# Editing a nanobody against a Solanum TF-B3 domain protein

The target was a TF-B3 domain-containing protein from Solanum, possibly just one domain of it, and the binder was a nanobody of 122 residues.

Target sequence: MTTHSAHVQGHQMIKKTVTQFERSTKLLVLPFAIALEYVFRHLMKEMVQLVEKGNILCVQLWDVTDDNNHKNYENTYVVKMEPCEDYAIYCDDLFENCELSYGDEIEIYWDSNTNNFKFKLIN

Starting nanobody: QVQLQESGGGSVQAGGSLKLSCAASGRTEHIRHIGWFRQAPGQDREFVATISYGGKADYADSVKGRFTISRDNAKNTGYLQMNSLKPEDTAVYYCAAIQFNIGDDSYFHMYWGQGTQVTVSS

This is the structural model for those sequences.
């Protein structure tokens, strides 16, 4: 599992390579430090507390890979992956529609202006 | 709370077959995925296969065509049929399950079994 971060145009980007586990389960794993720094600090405290207790947080994800054809996925969830203290984004529709495969490189960030995730398939 | 119990491990010669089972007990509603991972001494735990509640299976490249994952949803049990075994398949095999529900009572849990040894000799 490979996750990197980058800073682009006022957004902190999570850059990662899709693993076989992630593809098969429709999860995009966020290591604990990445989830805290790049997502949770931008959320209301009550929302973070719910996810930390093991509840599911429903959010939106926009696939902005194609600047002329943005796609919204309303059934996107942030979950805590126990016991490892990592988090994940569960989005079945994203994996299906983008045909994400093992080894694909993606970028994800939380857009505080629109209060949703943004996603780009890089390769 | 769910408990996973693996069985079916053992020793075989190369080219042989084994069938692993993973029985889930406890509060087994909404087990969405059952999977198998393996770990050889001194190595990281490696993905082997998963199967969704609806029966969609995915495999690591190293086992594709030789291993078949299946599940019996009425028994909450997953199976891994391992054919054409190679010495490289020697490892402790761990069952994993992902349980989640989205609705009035939302939750997400991941569980691991204690592991079962598979040894493939030349």
């Amino acid at each position: 599992m490979t996750t990197h971060s980058a800073h682009v145009q006022g957004h902190q980007m999570i850059k990662k390579t899709v693993t076989q586990f992630e593809r098969s389960t429709k999860l995009l794993v966020l290591p604990f430090a990445i989830a805290l720094e790049y997502v949770f600090r931008h959320l209301m405290k009550e929302m973070v507390q719910l996810v930390e207790k093991g509840n599911i947080l429903c959010v939106q994800l926009w696939d902005v890979t194609d600047d002329n054809n943005h796609k919204n996925y309303e059934n996107t969830y942030v979950v805590k992956m126990e016991p490892c203290e990592d988090y994940a984004i569960y989005c079945d529709d994203l994996f299906e529609n983008c045909e994400l495969s093992y080894g694909d490189e993606i970028e994800i960030y939380w857009d505080s202006n629109t209060n949703n995730f943004k996603f780009k398939l890089i390769n | 709370q769910v408990q996973l119990q693996e069985s079916g491990g053992g020793s075989v010669q190369a080219g042989g077959s084994l069938k692993l089972s993973c029985a889930a007990s406890g509060r087994t509603e909404h087990i969405r995925h059952i999977g198998w991972f393996r770990q050889a001494p001194g190595q990281d735990r490696e993905f082997v296969a998963t199967i969704s509640y609806g029966g969609k299976a995915d495999y690591a490249d190293s086992v594709k065509g030789r291993f078949t994952i299946s599940r019996d949803n009425a028994k909450n049990t997953g199976y891994l049929q391992m054919n054409s075994l190679k010495p490289e398949d020697t490892a402790v095999y761990y069952c994993a399950a992902i349980q989640f529900n989205i609705g009035d009572d939302s939750y997400f849990h991941m569980y691991w079994g204690q592991g079962t040894q598979v040894t493939v000799s030349s």

The site combined a helical stretch of the target (Q20, F21, S24, T25) with strand and loop residues, including L27, I56, Y77, V79, M81 and Y90. Numbering is sequential along each chain rather than following an antibody scheme.

All structures and binding outcomes here were computed, and none was measured. Each mutant was built from, and compared with, the best design so far, called the template. Residues belong to the binder unless marked as the target's.

## 1. Position 106

Changing S to E at position 106 made predicted binding go down. In CDR3, S106 had rested against target I56, and the mutant had no reliable pose. A longer, charged side chain probably suited that hydrophobic neighbour poorly.

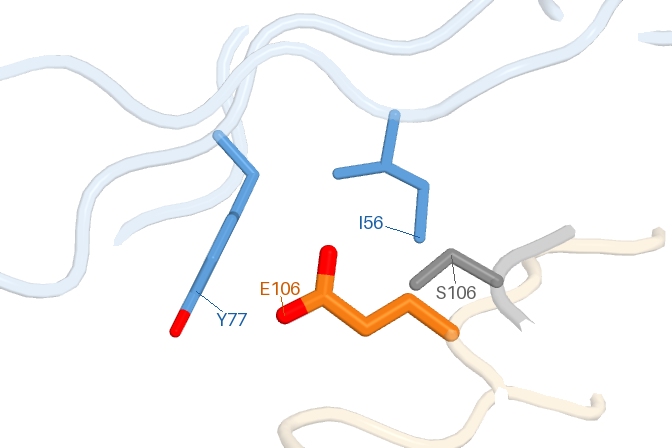
S to E at position 106 near target I56 and Y77, with the old side chain gray, the new one orange and target residues blue, as in all close-ups. Throughout, dashed lines are the polar contacts of just the one model drawn; only those that persist from model to model count as bonds in the text.

## 2. Positions 98 and 102

With I to Y at position 98 and I to V at position 102, the modelled nanobody seemed a far weaker binder. These CDR3 isoleucines had met target F21 and T25 (I98) and target Y77 (I102). No dependable pose emerged; tyrosine may have crowded the helix, or valine fallen short.

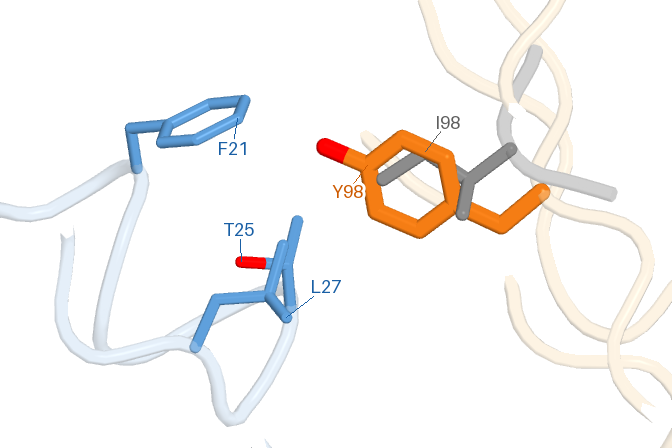
I to Y at position 98, with target F21, T25 and L27.

## 3. Positions 53 and 100

Y to S at position 53 with F to M at position 100 was a predicted improvement. Position 53, in CDR2, had no consistent target contact either way, while M100 in CDR3 kept phenylalanine's contact with target Y90. Flexible methionine may have fitted better, but the contacts did not explain the gain. Both edits entered the template.

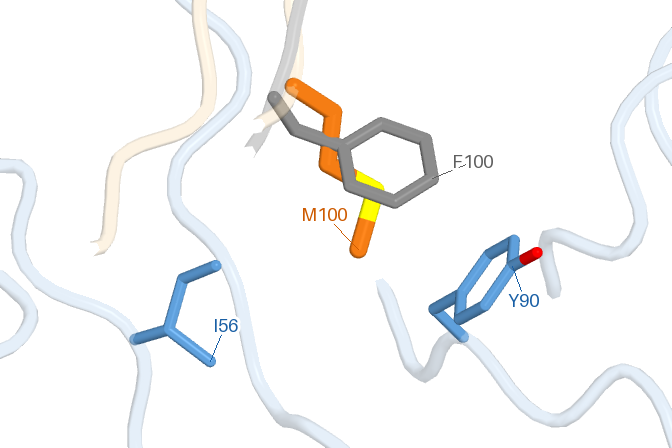
F to M at position 100, with target I56 and Y90.

## 4. Positions 33 and 110

After H to T at position 33 and M to R at position 110, predicted binding deteriorated sharply. H33 in CDR1 had lain against target T25, and M110 in CDR3 against target F21. The mutant could not be placed with confidence, perhaps because it lost a ring at one contact and put charge into the other.

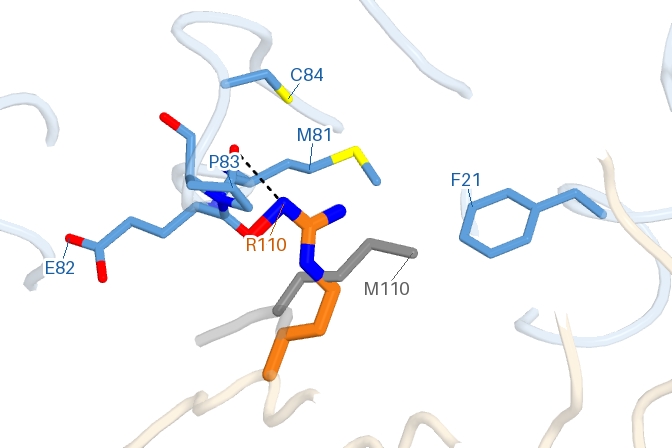
M to R at position 110, with target F21, M81, E82, P83 and C84.

## 5. Position 108

The computed consequence of F to M at position 108 was greatly weakened binding. F108, in CDR3, had nestled among target L27, I56, V79, K80 and M81, and no convincing pose survived its replacement. Methionine is also hydrophobic, so this largely nonpolar patch apparently needed the ring's shape too.

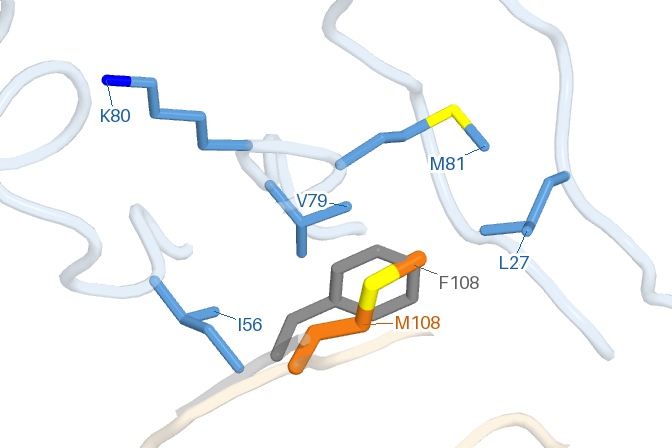
F to M at position 108, with target L27, I56, V79, K80 and M81.

## 6. Positions 50 and 98

Frankly, T to I at position 50 with I to H at position 98 looked like a step backward in the prediction. I50, in CDR2, still met target S24, but H98 lost isoleucine's hold on target F21 and T25. Framework F47 also parted from target F21. A polar ring may have served that aromatic neighbour poorly, though either edit could have contributed.

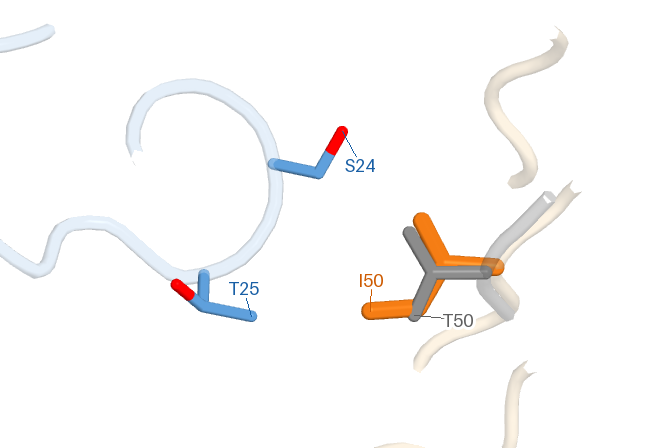
T to I at position 50, with target S24 and T25.

## 7. Positions 101 and 108

Changing N to V at position 101 and F to Y at position 108 sent predicted binding far down. N101, in CDR3, had only grazed target I56, whereas F108 had filled the hydrophobic patch. The mutant lacked a trustworthy pose, plausibly because tyrosine's hydroxyl was hard to bury there.

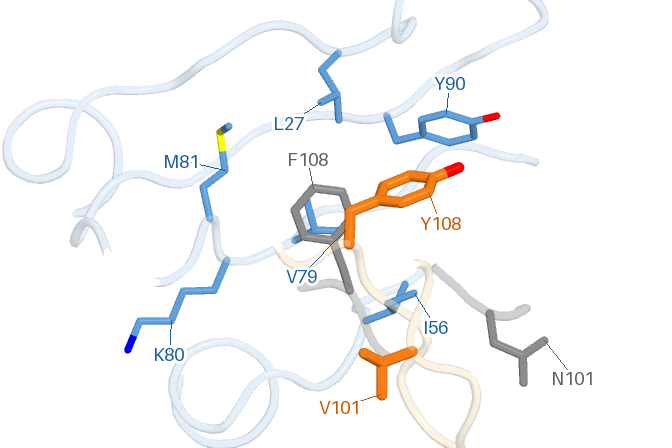
F to Y at position 108 and N to V at position 101, laid onto the earlier design's pose, with target L27, I56, V79, K80, M81 and Y90.

## 8. Positions 102 and 108

Modelled with I to T at position 102 and F to Y at position 108, the nanobody seemed a weaker binder. Y108 kept target L27 and V79 but lost target I56, K80 and M81. T102 held target Y77 and reached target I56, and the S106 backbone hydrogen-bonded to target N55. However, H33 and T50 left the target helix, suggesting a less favorable seating.

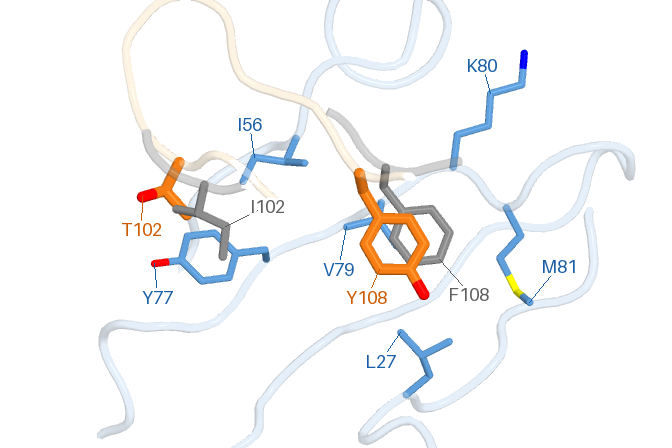
F to Y at position 108 and I to T at position 102, with target L27, I56, Y77, V79, K80 and M81.

## 9. Positions 107 and 108

Y to Q at position 107 with F to L at position 108 was a large predicted setback. Y107, in CDR3, had merely brushed target I56. No reliable pose remained, and although the edits were not separated, leucine probably could not replace the broad ring at 108.

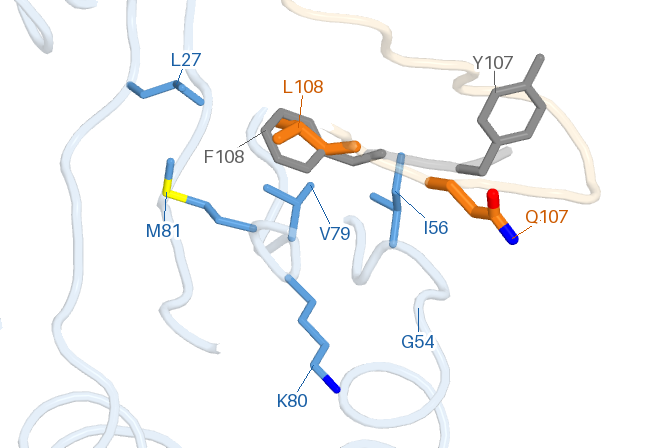
F to L at position 108 and Y to Q at position 107, with target L27, G54, I56, V79, K80 and M81.

## 10. Positions 101 and 108

Following N to D at position 101 and F to Y at position 108, computed binding deteriorated greatly. The pose was again uncertain, including the former contacts of F108 and the light touch of N101 on target I56. Tyrosine at 108 had now fared badly with three different partner edits, making it the likely liability.

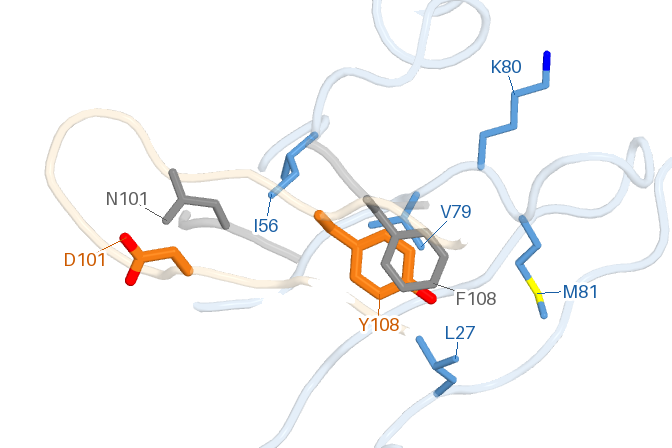
F to Y at position 108 and N to D at position 101, with target L27, I56, V79, K80 and M81.

## 11. Positions 33 and 110

The predicted consequence of H to F at position 33 and M to F at position 110 was strengthened binding. F33 kept target T25 and added target S24, while F110 kept target F21 and added target M81. The nonpolar rings seemingly covered more of the surface. Both were carried into the template.

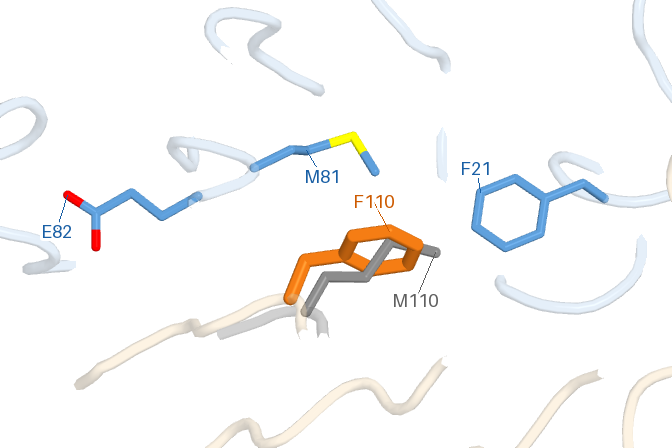
M to F at position 110, with target F21, M81 and E82.

## 12. Positions 101 and 102

N to K at position 101 with I to G at position 102 looked like a step backward in the model. K101 stayed marginal, G102 gave up target Y77, and F108 slipped off target I56. New hydrogen bonds from S106 to target N55 and I56 apparently did not repay the lost packing.

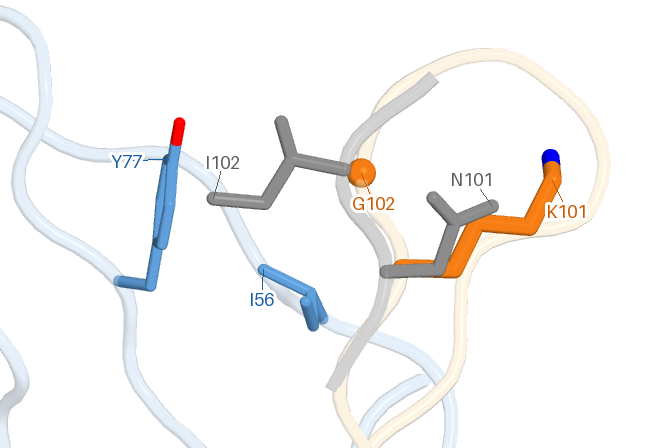
I to G at position 102 and N to K at position 101, with target I56 and Y77.

## 13. Position 33

Changing F back to H at position 33 lowered predicted binding. Histidine kept target T25 but lost target S24. Elsewhere, M100 reached target Y77 and K56 came near the similarly positive target K26. This single reversal showed that F33 helped in its own right, probably through broader packing.

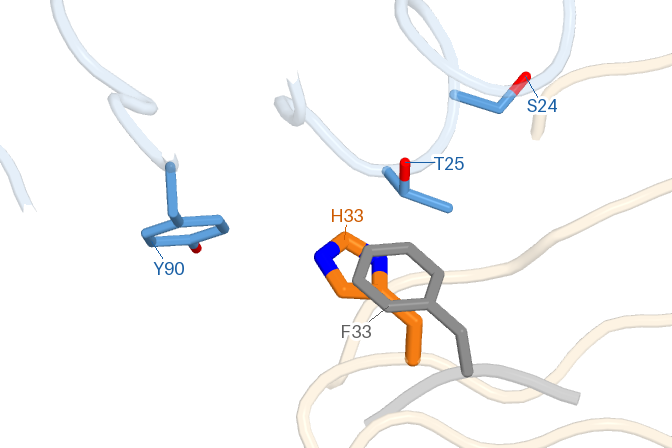
F to H at position 33, with target S24, T25 and Y90.

## 14. Positions 32 and 107

The model carrying R to H at position 32 and Y to W at position 107 seemed a much weaker binder. In CDR1, H32 lost arginine's faint contact with target Y90, while W107 skimmed target G54 and I56 as tyrosine had. These small differences did not explain so large a drop.

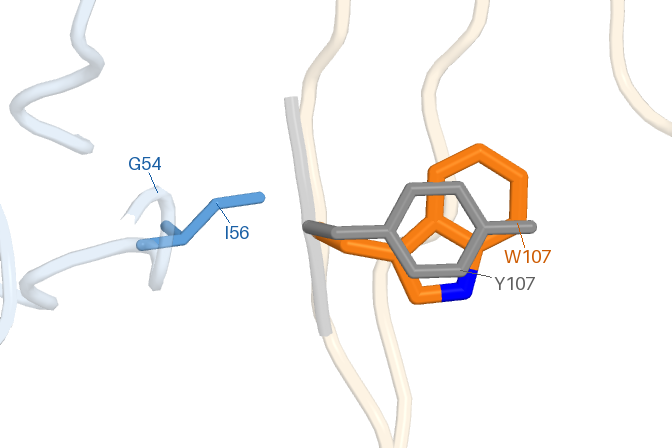
Y to W at position 107, with target G54 and I56.

## 15. Positions 107 and 110

Y to F at position 107 with F to R at position 110 was a major computed setback. F107 still brushed target I56, though no longer target G54. R110 retained target M81 but lost target F21. As in mutant 4, arginine may have been a poor match for this hydrophobic spot, though it was never tested alone.

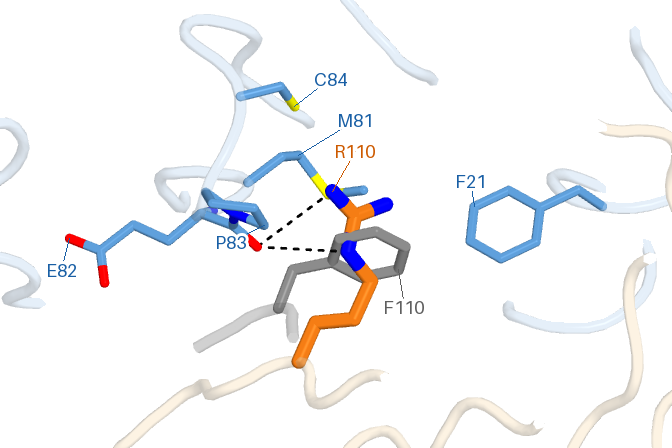
F to R at position 110, with target F21, M81, E82, P83 and C84.

## 16. Position 108

After F to N at position 108, predicted binding deteriorated steeply, and no credible pose was found. Small, polar asparagine presumably could not fill the space among target L27, I56, V79 and M81.

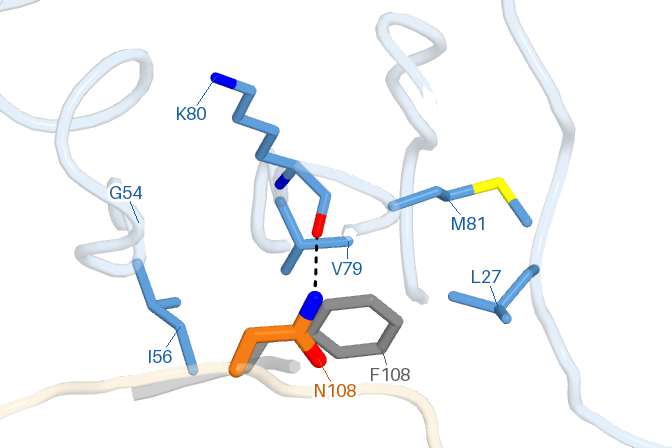
F to N at position 108, with target L27, G54, I56, V79, K80 and M81.

## 17. Position 59

The modelled consequence of Y to E at position 59 was stronger binding. In CDR2, Y59 had only grazed target Q20, whereas E59 hydrogen-bonded to it through the backbone. I102 also gained target Y90. Because the bond came from the backbone, glutamate may have helped indirectly, by letting the chain settle closer. The edit joined the template.

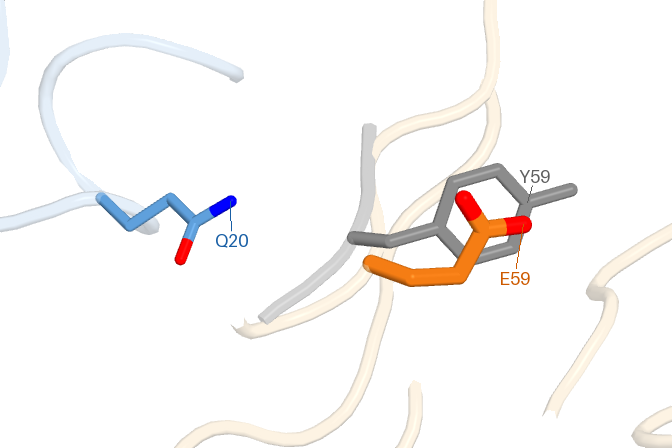
Y to E at position 59, with target Q20.

## 18. Position 50

T to S at position 50 looked like a long step backward in the prediction. T50 had lightly touched target F21 and S24, and serine kept only the latter. I98 also lost target F21, and I102 lost target Y90. Threonine's methyl group may have helped seat the wider interface.

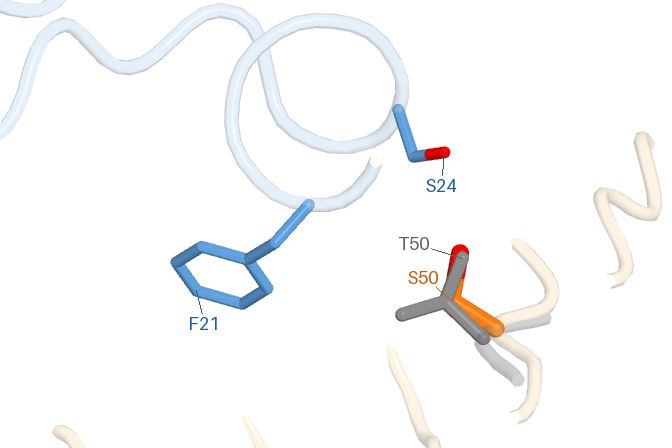
T to S at position 50, with target F21 and S24.

## What this target wants from a binder

The best design was mutant 17, with a confidently modelled interface and far better predicted binding than the start. It carried H to F at position 33, Y to S at position 53, Y to E at position 59, F to M at position 100 and M to F at position 110.

Final nanobody: QVQLQESGGGSVQAGGSLKLSCAASGRTEHIRFIGWFRQAPGQDREFVATISSGGKADEADSVKGRFTISRDNAKNTGYLQMNSLKPEDTAVYYCAAIQMNIGDDSYFHFYWGQGTQVTVSS

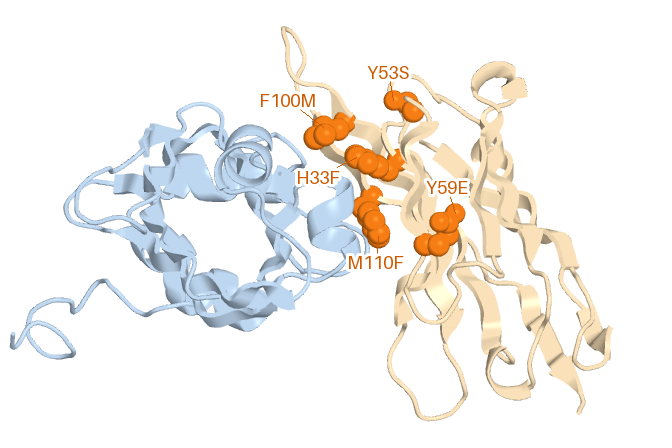
The final complex, with the target pale blue, the binder pale orange and the side chains that differ from the start as orange spheres.

Above all, the predictions favored phenylalanine at 108, against target L27, I56, V79, K80 and M81; every mutant that replaced it fared worse. They also favored nonpolar cover for the target helix, with F33 over target S24 and T25, and I98, F110 and framework F37 and F47 around target F21. M100 and I102 supplied hydrophobic partners for target Y90 and Y77.

Hydrogen bonds completed the modelled interface: D58 to target S24, the E59 backbone to target Q20, and D61 to target Y102. Threonine was preferred at 50, and serine over glutamate at 106.

The predictions argued against serine at 50, histidine at 33 and any tested substitute at 108. Less certainly, because the edits came in pairs, they disfavored polar rings at 98, smaller side chains at 102 and arginine at 110.